Tuning a minibinder against a carboxymuconolactone decarboxylase family protein

Our target was a carboxymuconolactone decarboxylase family protein from Actinomycetes. The site was a mostly helical surface, with nonpolar patches set among charged and polar side chains. The structures and binding effects described here may be plausible, but they were all computed, never measured.

The target sequence: MYRQRLDLAAVSPRAFELIAELELVLQQEGWADARLKGLVRIRVSQLNACGYHLDVHTRAALEGGETQERLNQLAGWRDSPLYSDAERAALAFAESLTQLSGFDVPDDSFGEAERLLGPYNLGNLILIVALGNARDRMYLATRAAPGSVTASERRR

The starting binder, 81 residues long: SRERERRRRELAPLIERKFAFRRELWALKDAGEGDSPRGRELKAKIQATRDEIKRRFTEDEINALFGIADELDAIVDQALR

Backbone model:
């Protein structure tokens, strides 16, 4: 049986409010393609194996006009022709910043993202990835599950 | 799309209104007045605004327009009840 270990929102509701406002800003900031942001959020949650956010992000992406075909191939994006150069650079960067496989973000992944997105959009991408990882870790650490907030708000 | 942008323009002021009410409620709670008549009024206004949002927009639509703000927003509202 999967149970929530700690109700972080009850402990720190002001912090959750600030996180909600930050998410609003990050969704609206930058000229960057909303589909790109959605792909990145999904990919981060795939890498963290966070089922809760994977479900939330996938449903939001589909509602926003993303295709099932692109979502189906996302985990194998390197071997798929369905993503733009900007999307591929963002995904490579997001993976590097999520995995931190040499305790570093490689120069080539950073440089391609900067070249294709520009510094403003890359800055927003850094924040989106960092916050996505933070959210996944918060939910995984506390075992937040469907219905941990309310059943009606979680059914969707 | 033009319809998605229209829906965003309809949703944005409701979200901003609720955030403004919650900021005032936090200021009252900091002053030890969270359960005052004004504090209770703000809790009711926050709930009414959330109810209006949920009558007009689905969770998926809110999240598509404004990120995952609905999930966090619901968590905060529940904690403030």
């Amino acid at each position: 049986m999967y149970r929530q270990r700690l109700d972080l929102a009850a402990v720190s509701p002001r912090a959750f409010e600030l996180i909600a406002e930050l998410e609003l800003v990050l969704q609206q900031e930058g000229w960057a393609d909303a589909r790109l942001k959605g792909l990145v959020r999904i990919r981060v949650s795939q890498l963290n194996a966070c089922g809760y956010h994977l479900d939330v992000h996938t449903r939001a992406a589909l509602e926003g006009g993303e295709t099932q075909e692109r979502l189906n191939q996302l985990a194998g994006w390197r071997d798929s022709p369905l993503y733009s150069d900007a999307e591929r650079a963002a995904l490579a960067f997001a993976e590097s910043l999520t995995q931190l496989s040499g305790f570093d973000v490689p120069d080539d992944s950073f440089g391609e993202a900067e070249r294709l997105l520009g510094p403003y959009n890359l800055g927003n991408l850094i924040l989106i990835v960092a916050l996505g990882n933070a959210r996944d870790r918060m939910y995984l650490a506390t075992r937040a599950a469907p219905g941990s907030v309310t059943a009606s708000e979680r059914r969707r | 799309s033009r319809e998605r942008e229209r829906r965003r323009r309809e949703l944005a002021p409701l979200i901003e209104r609720k955030f403004a009410f919650r900021r005032e409620l936090w200021a009252l709670k900091d002053a030890g007045e969270g359960d005052s008549p004004r504090g209770r009024e703000l809790k009711a206004k926050i709930q009414a605004t959330r109810d209006e949002i949920k009558r007009r927009f689905t969770e998926d639509e809110i999240n598509a327009l404004f990120g995952i703000a609905d999930e966090l927003d619901a968590i905060v509202d529940q904690a403030l009840r």

On the binder's first helix, I15 and F19 lay against target L24, while R22, R23 and D30 formed salt bridges with target E17, E21 and R14, respectively. Its third helix reached target Q28 and E63, and its fourth covered target F16. Each mutant was made from the best binder so far, the parent, and compared with it.

We begin with I68S/L72Y, which came out behind in the prediction. Binder I68 had rested on target E23, H57 and R135, and L72 on target F16, I19 and A20. Shrinking one nonpolar side chain and enlarging the other may have spoiled the fit, but the mutant had no reliable pose to inspect.

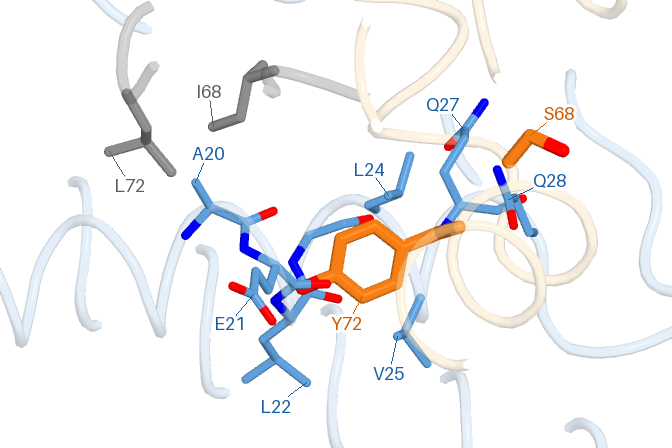
I68S/L72Y laid onto the parent's pose near target A20, E23 and L24, with old side chains gray, new ones orange and target residues blue. These views use one predicted model apiece and draw its polar contacts as dashes; some don't hold up in repeat predictions, and the text doesn't count them.

D30E/D60F was computed to be strongly unfavorable. Binder D30 had paired with target R14, and D60 had sat against target R59 and E63. Glutamate kept the charge but lengthened the reach, while phenylalanine brought a greasy ring to a charged patch. With the new placement uncertain, either could have been responsible.

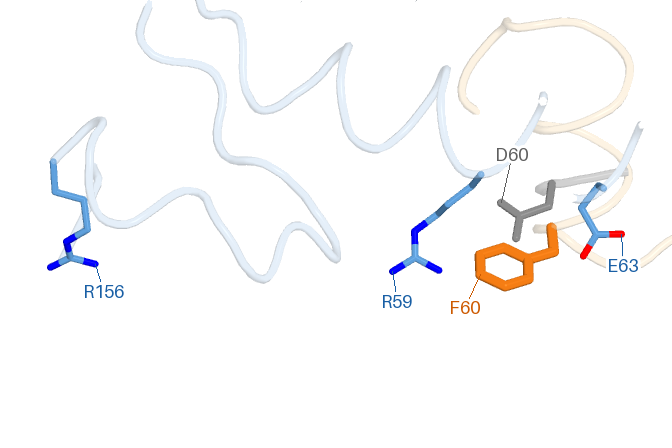
D60F with target R59, E63 and R156.

D60S/E71R came out far behind in the prediction and could not be placed confidently. It removed two binder acids, one beside target R59 and one hydrogen-bonded to target Y52. The new arginine may also have been repelled by target R135.

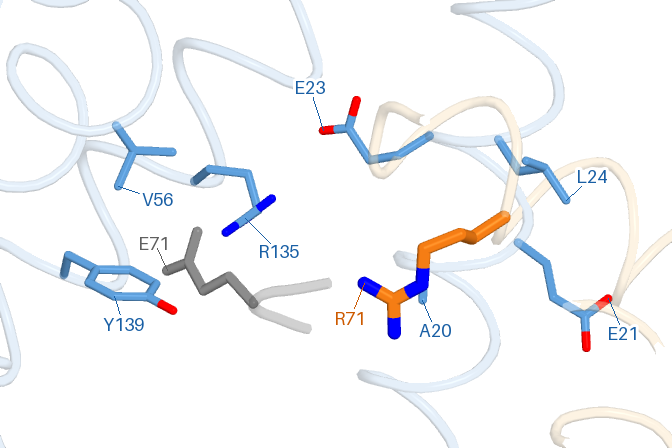
E71R laid onto the parent's pose near target E23, R135 and Y139.

E71N/L72Q was also computed to be strongly unfavorable. Neutral amides replaced the acid at target Y52 and the leucine on target F16, I19 and A20. No dependable pose emerged, though glutamine would presumably have suited that nonpolar patch poorly.

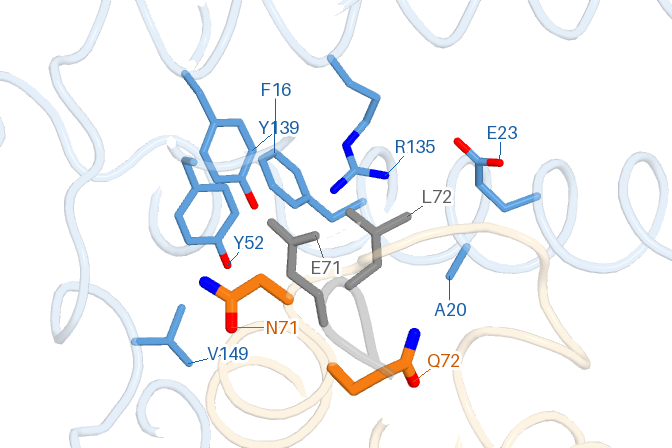
E71N/L72Q laid onto the parent's pose near target F16, A20, Y52 and R135.

With F19R/E59Q, the design came out behind in the prediction. Binder F19 had covered target E21 and L24, and E59 had touched target R156. Trading a ring for a charge beside leucine was a plausible cost, but the new contacts were unresolved.

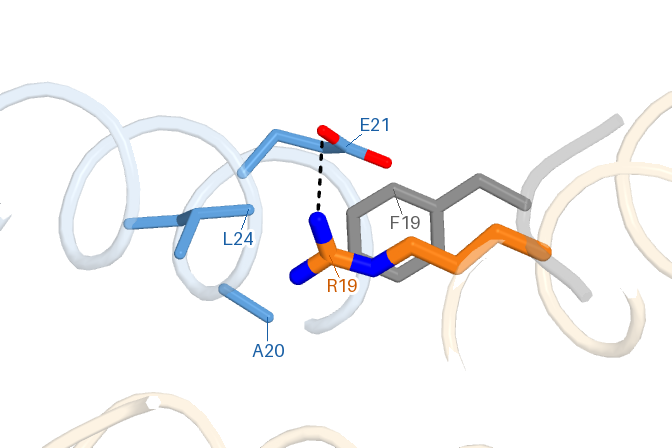
F19R with target A20, E21 and L24.

E71D/A74G was computed to be unfavorable by a wide margin, again without a trustworthy pose. Aspartate kept the charge of the glutamate that had reached target Y52, but was one carbon shorter. Binder A74 had made no steady contact, yet glycine there could have loosened the helix.

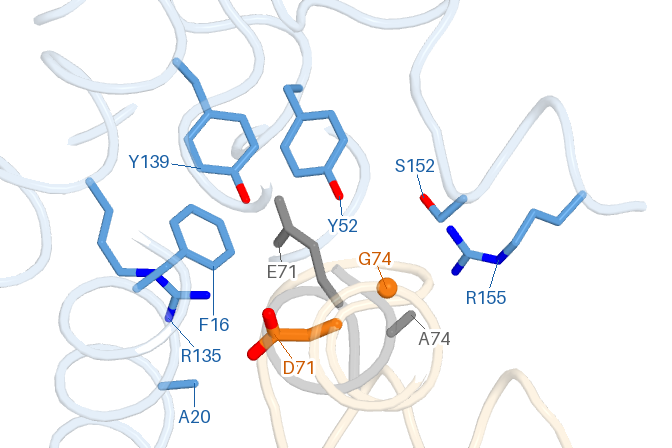
E71D/A74G with target F16, Y52, R135 and Y139.

A69T/E71F came out far behind in the prediction, its placement in doubt. Binder A69 had only grazed target A20, and phenylalanine could not reproduce the hydrogen bonding of binder E71. The recurring losses suggested that this glutamate mattered, although it had never been changed alone.

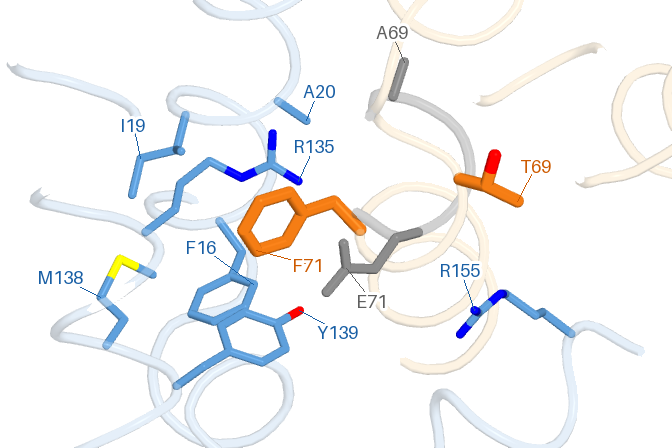
A69T/E71F with target F16, A20, R135 and Y139.

A12L/L65H was computed to be favorable and became the parent. Where binder A12 had made no lasting contact, leucine reached target L24, plausibly burying more nonpolar surface. Binder position 65 went from brushing target Q27 to making a backbone hydrogen bond with target Q28. Binder R8 also bonded to that glutamine. Meanwhile, binder E71 lost its hydrogen bond to target Y52, so that particular bond seemed dispensable.

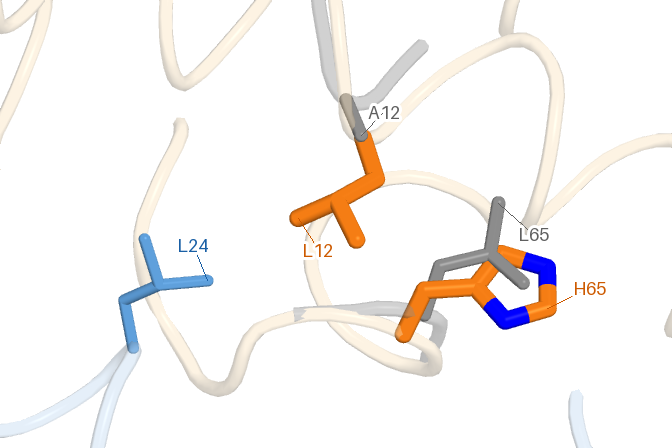
A12L/L65H with target L24.

E16Q/R22F came out ahead in the prediction and was carried forward. Binder position 22 exchanged a salt bridge with target E17 for ring packing against target P13 and E17, while Q16 only skimmed target L24 and Q28. The pose also shifted. Binder F19 gained contact with target E17, R8 moved its hydrogen bond to the backbone of target Q27, and binder A64 lost its bond to that residue. The gain may have come from covering the carbon portion of target E17, or from the wider rearrangement.

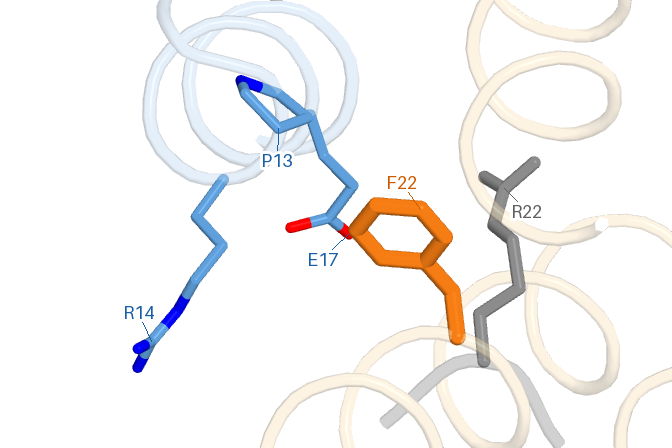
R22F with target P13, R14 and E17.

E59D/V76A was computed to be favorable and became the next parent. Neither binder position held a steady contact in the parent or the mutant. Elsewhere, binder I75 gained packing against target F16, while binder F22 and Q78 left target P13. These contacts did not clearly explain the gain.

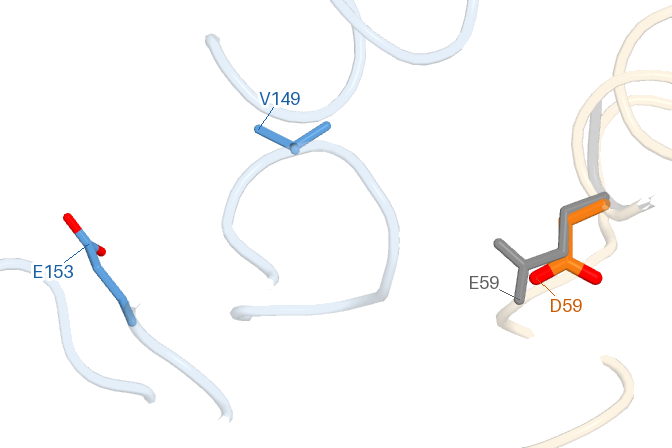
E59D with target V149 and E153.

I15V/H65M came out behind in the prediction. Valine still touched target L24, and methionine, like histidine, hardly met target Q27. However, binder L12 lost its contact with target L24, suggesting that thinner cover over that leucine was the cost.

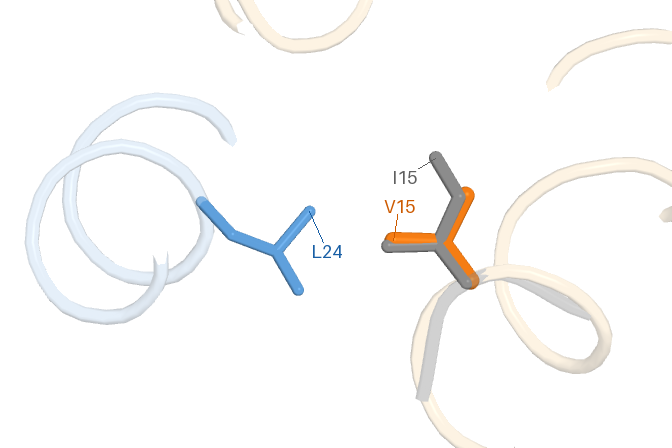
I15V with target L24.

E71I/A74G was computed to be strongly unfavorable. In this parent, binder E71 lay against target F16 and A20, formed a salt bridge with target R135 and hydrogen-bonded to target Y139. Isoleucine kept only the packing. Binder D70 picked up both polar partners, apparently without compensating. Glycine also lost a faint contact with target F16 and may have weakened the helix, so the blame could not be assigned to one change.

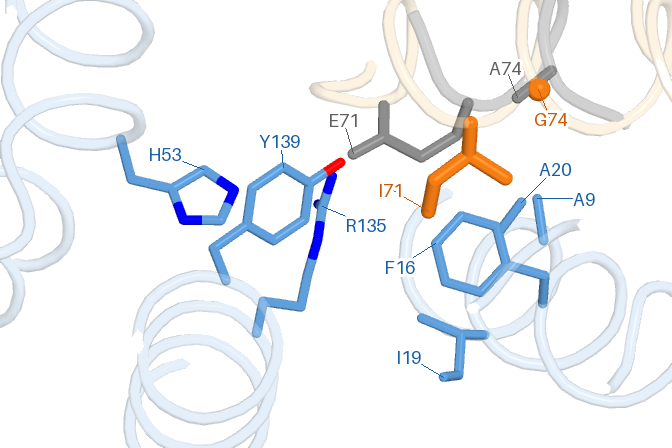
E71I/A74G with target F16, A20, R135 and Y139.

E24Q/A74Q came out about level in the prediction, and the parent stayed. Binder position 24 had no steady contact either way. Binder Q74 settled against target F16, which alanine had only brushed, but the added contact brought no evident benefit.

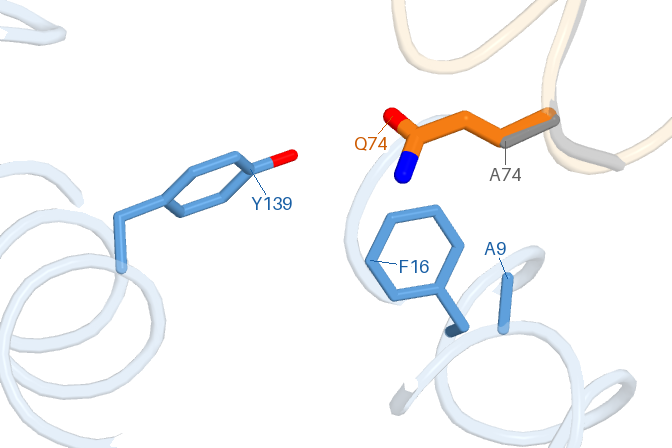
A74Q with target A9, F16 and Y139.

R17E/A74Q was computed to be roughly neutral and was not kept. Binder Q74 again met target F16, and position 17 stayed off the interface. Binder D60 gained contact with target R59, while binder E61 approached the like-charged target E63, effects that may have offset each other.

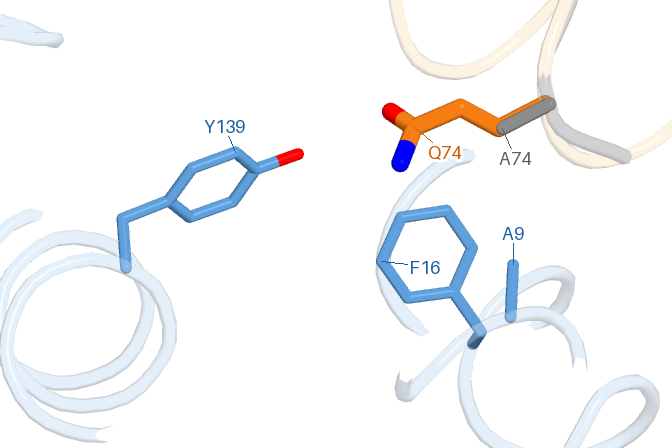
A74Q near target A9, F16 and Y139.

With D35G/Q78H, the design came out behind in the prediction. Histidine preserved glutamine's packing on target A9 and A10 and added a hydrogen bond to target D7. Binder position 35, in a loop, had no steady contact before or after. Binder A64 left target A60, but other contacts were gained, so the interface offered no clear explanation.

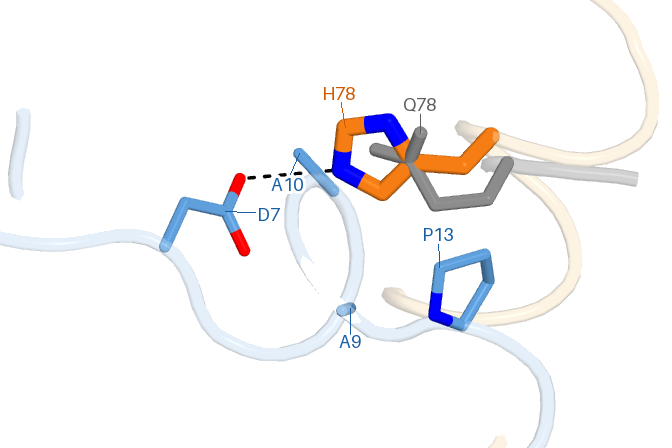
Q78H with target D7, A9, A10 and P13.

F19L/F66S was computed to be strongly unfavorable. At binder position 19, leucine still reached target E17 and E21 but lost A20 and L24. At position 66, serine gave up the ring's packing on target L24, Q27 and Q28 and hydrogen-bonded to target H57. Removing both rings from target L24 probably cost more than binder H65 recovered by moving against it.

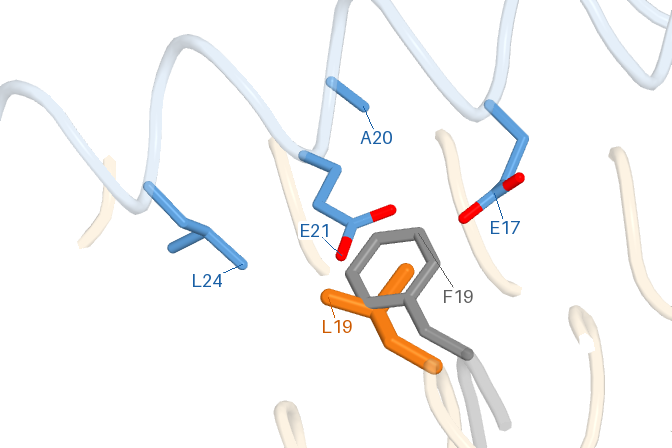
F19L with target E17, A20, E21 and L24.

The best design therefore carried A12L/E16Q/R22F/E59D/L65H/V76A. It came out far ahead of the start in the prediction, with a confidently modelled interface.

Its sequence: SRERERRRRELLPLIQRKFAFFRELWALKDAGEGDSPRGRELKAKIQATRDEIKRRFTDDEINAHFGIADELDAIADQALR

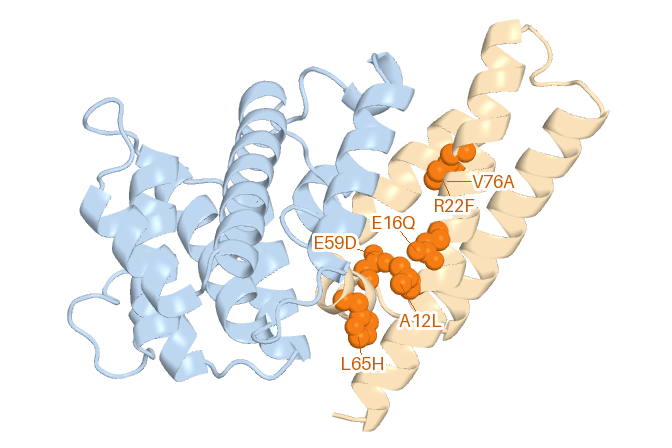
The whole final complex, with the target pale blue, the binder pale orange and side chains that differ from the start as orange spheres.

So what did this target want? The predictions favored generous nonpolar cover around target L24, supplied by binder L12, I15 and I68 and the rings of F19 and F66. They also favored the design with binder F22 against target E17. At binder position 71 they favored glutamate, whose length and charge let it lie on target F16 and A20 while reaching R135 and Y139. Salt bridges from binder R23, D30 and D60 to target E21, R14 and R59 accompanied this core, though their separate worth was untested.

Because changes came in pairs, these preferences remained inferences. The predictions argued against trimming the side chains around target L24, replacing binder D60 or E71, or putting glycine in the fourth helix, and an extra hydrogen bond was no guarantee of better predicted binding.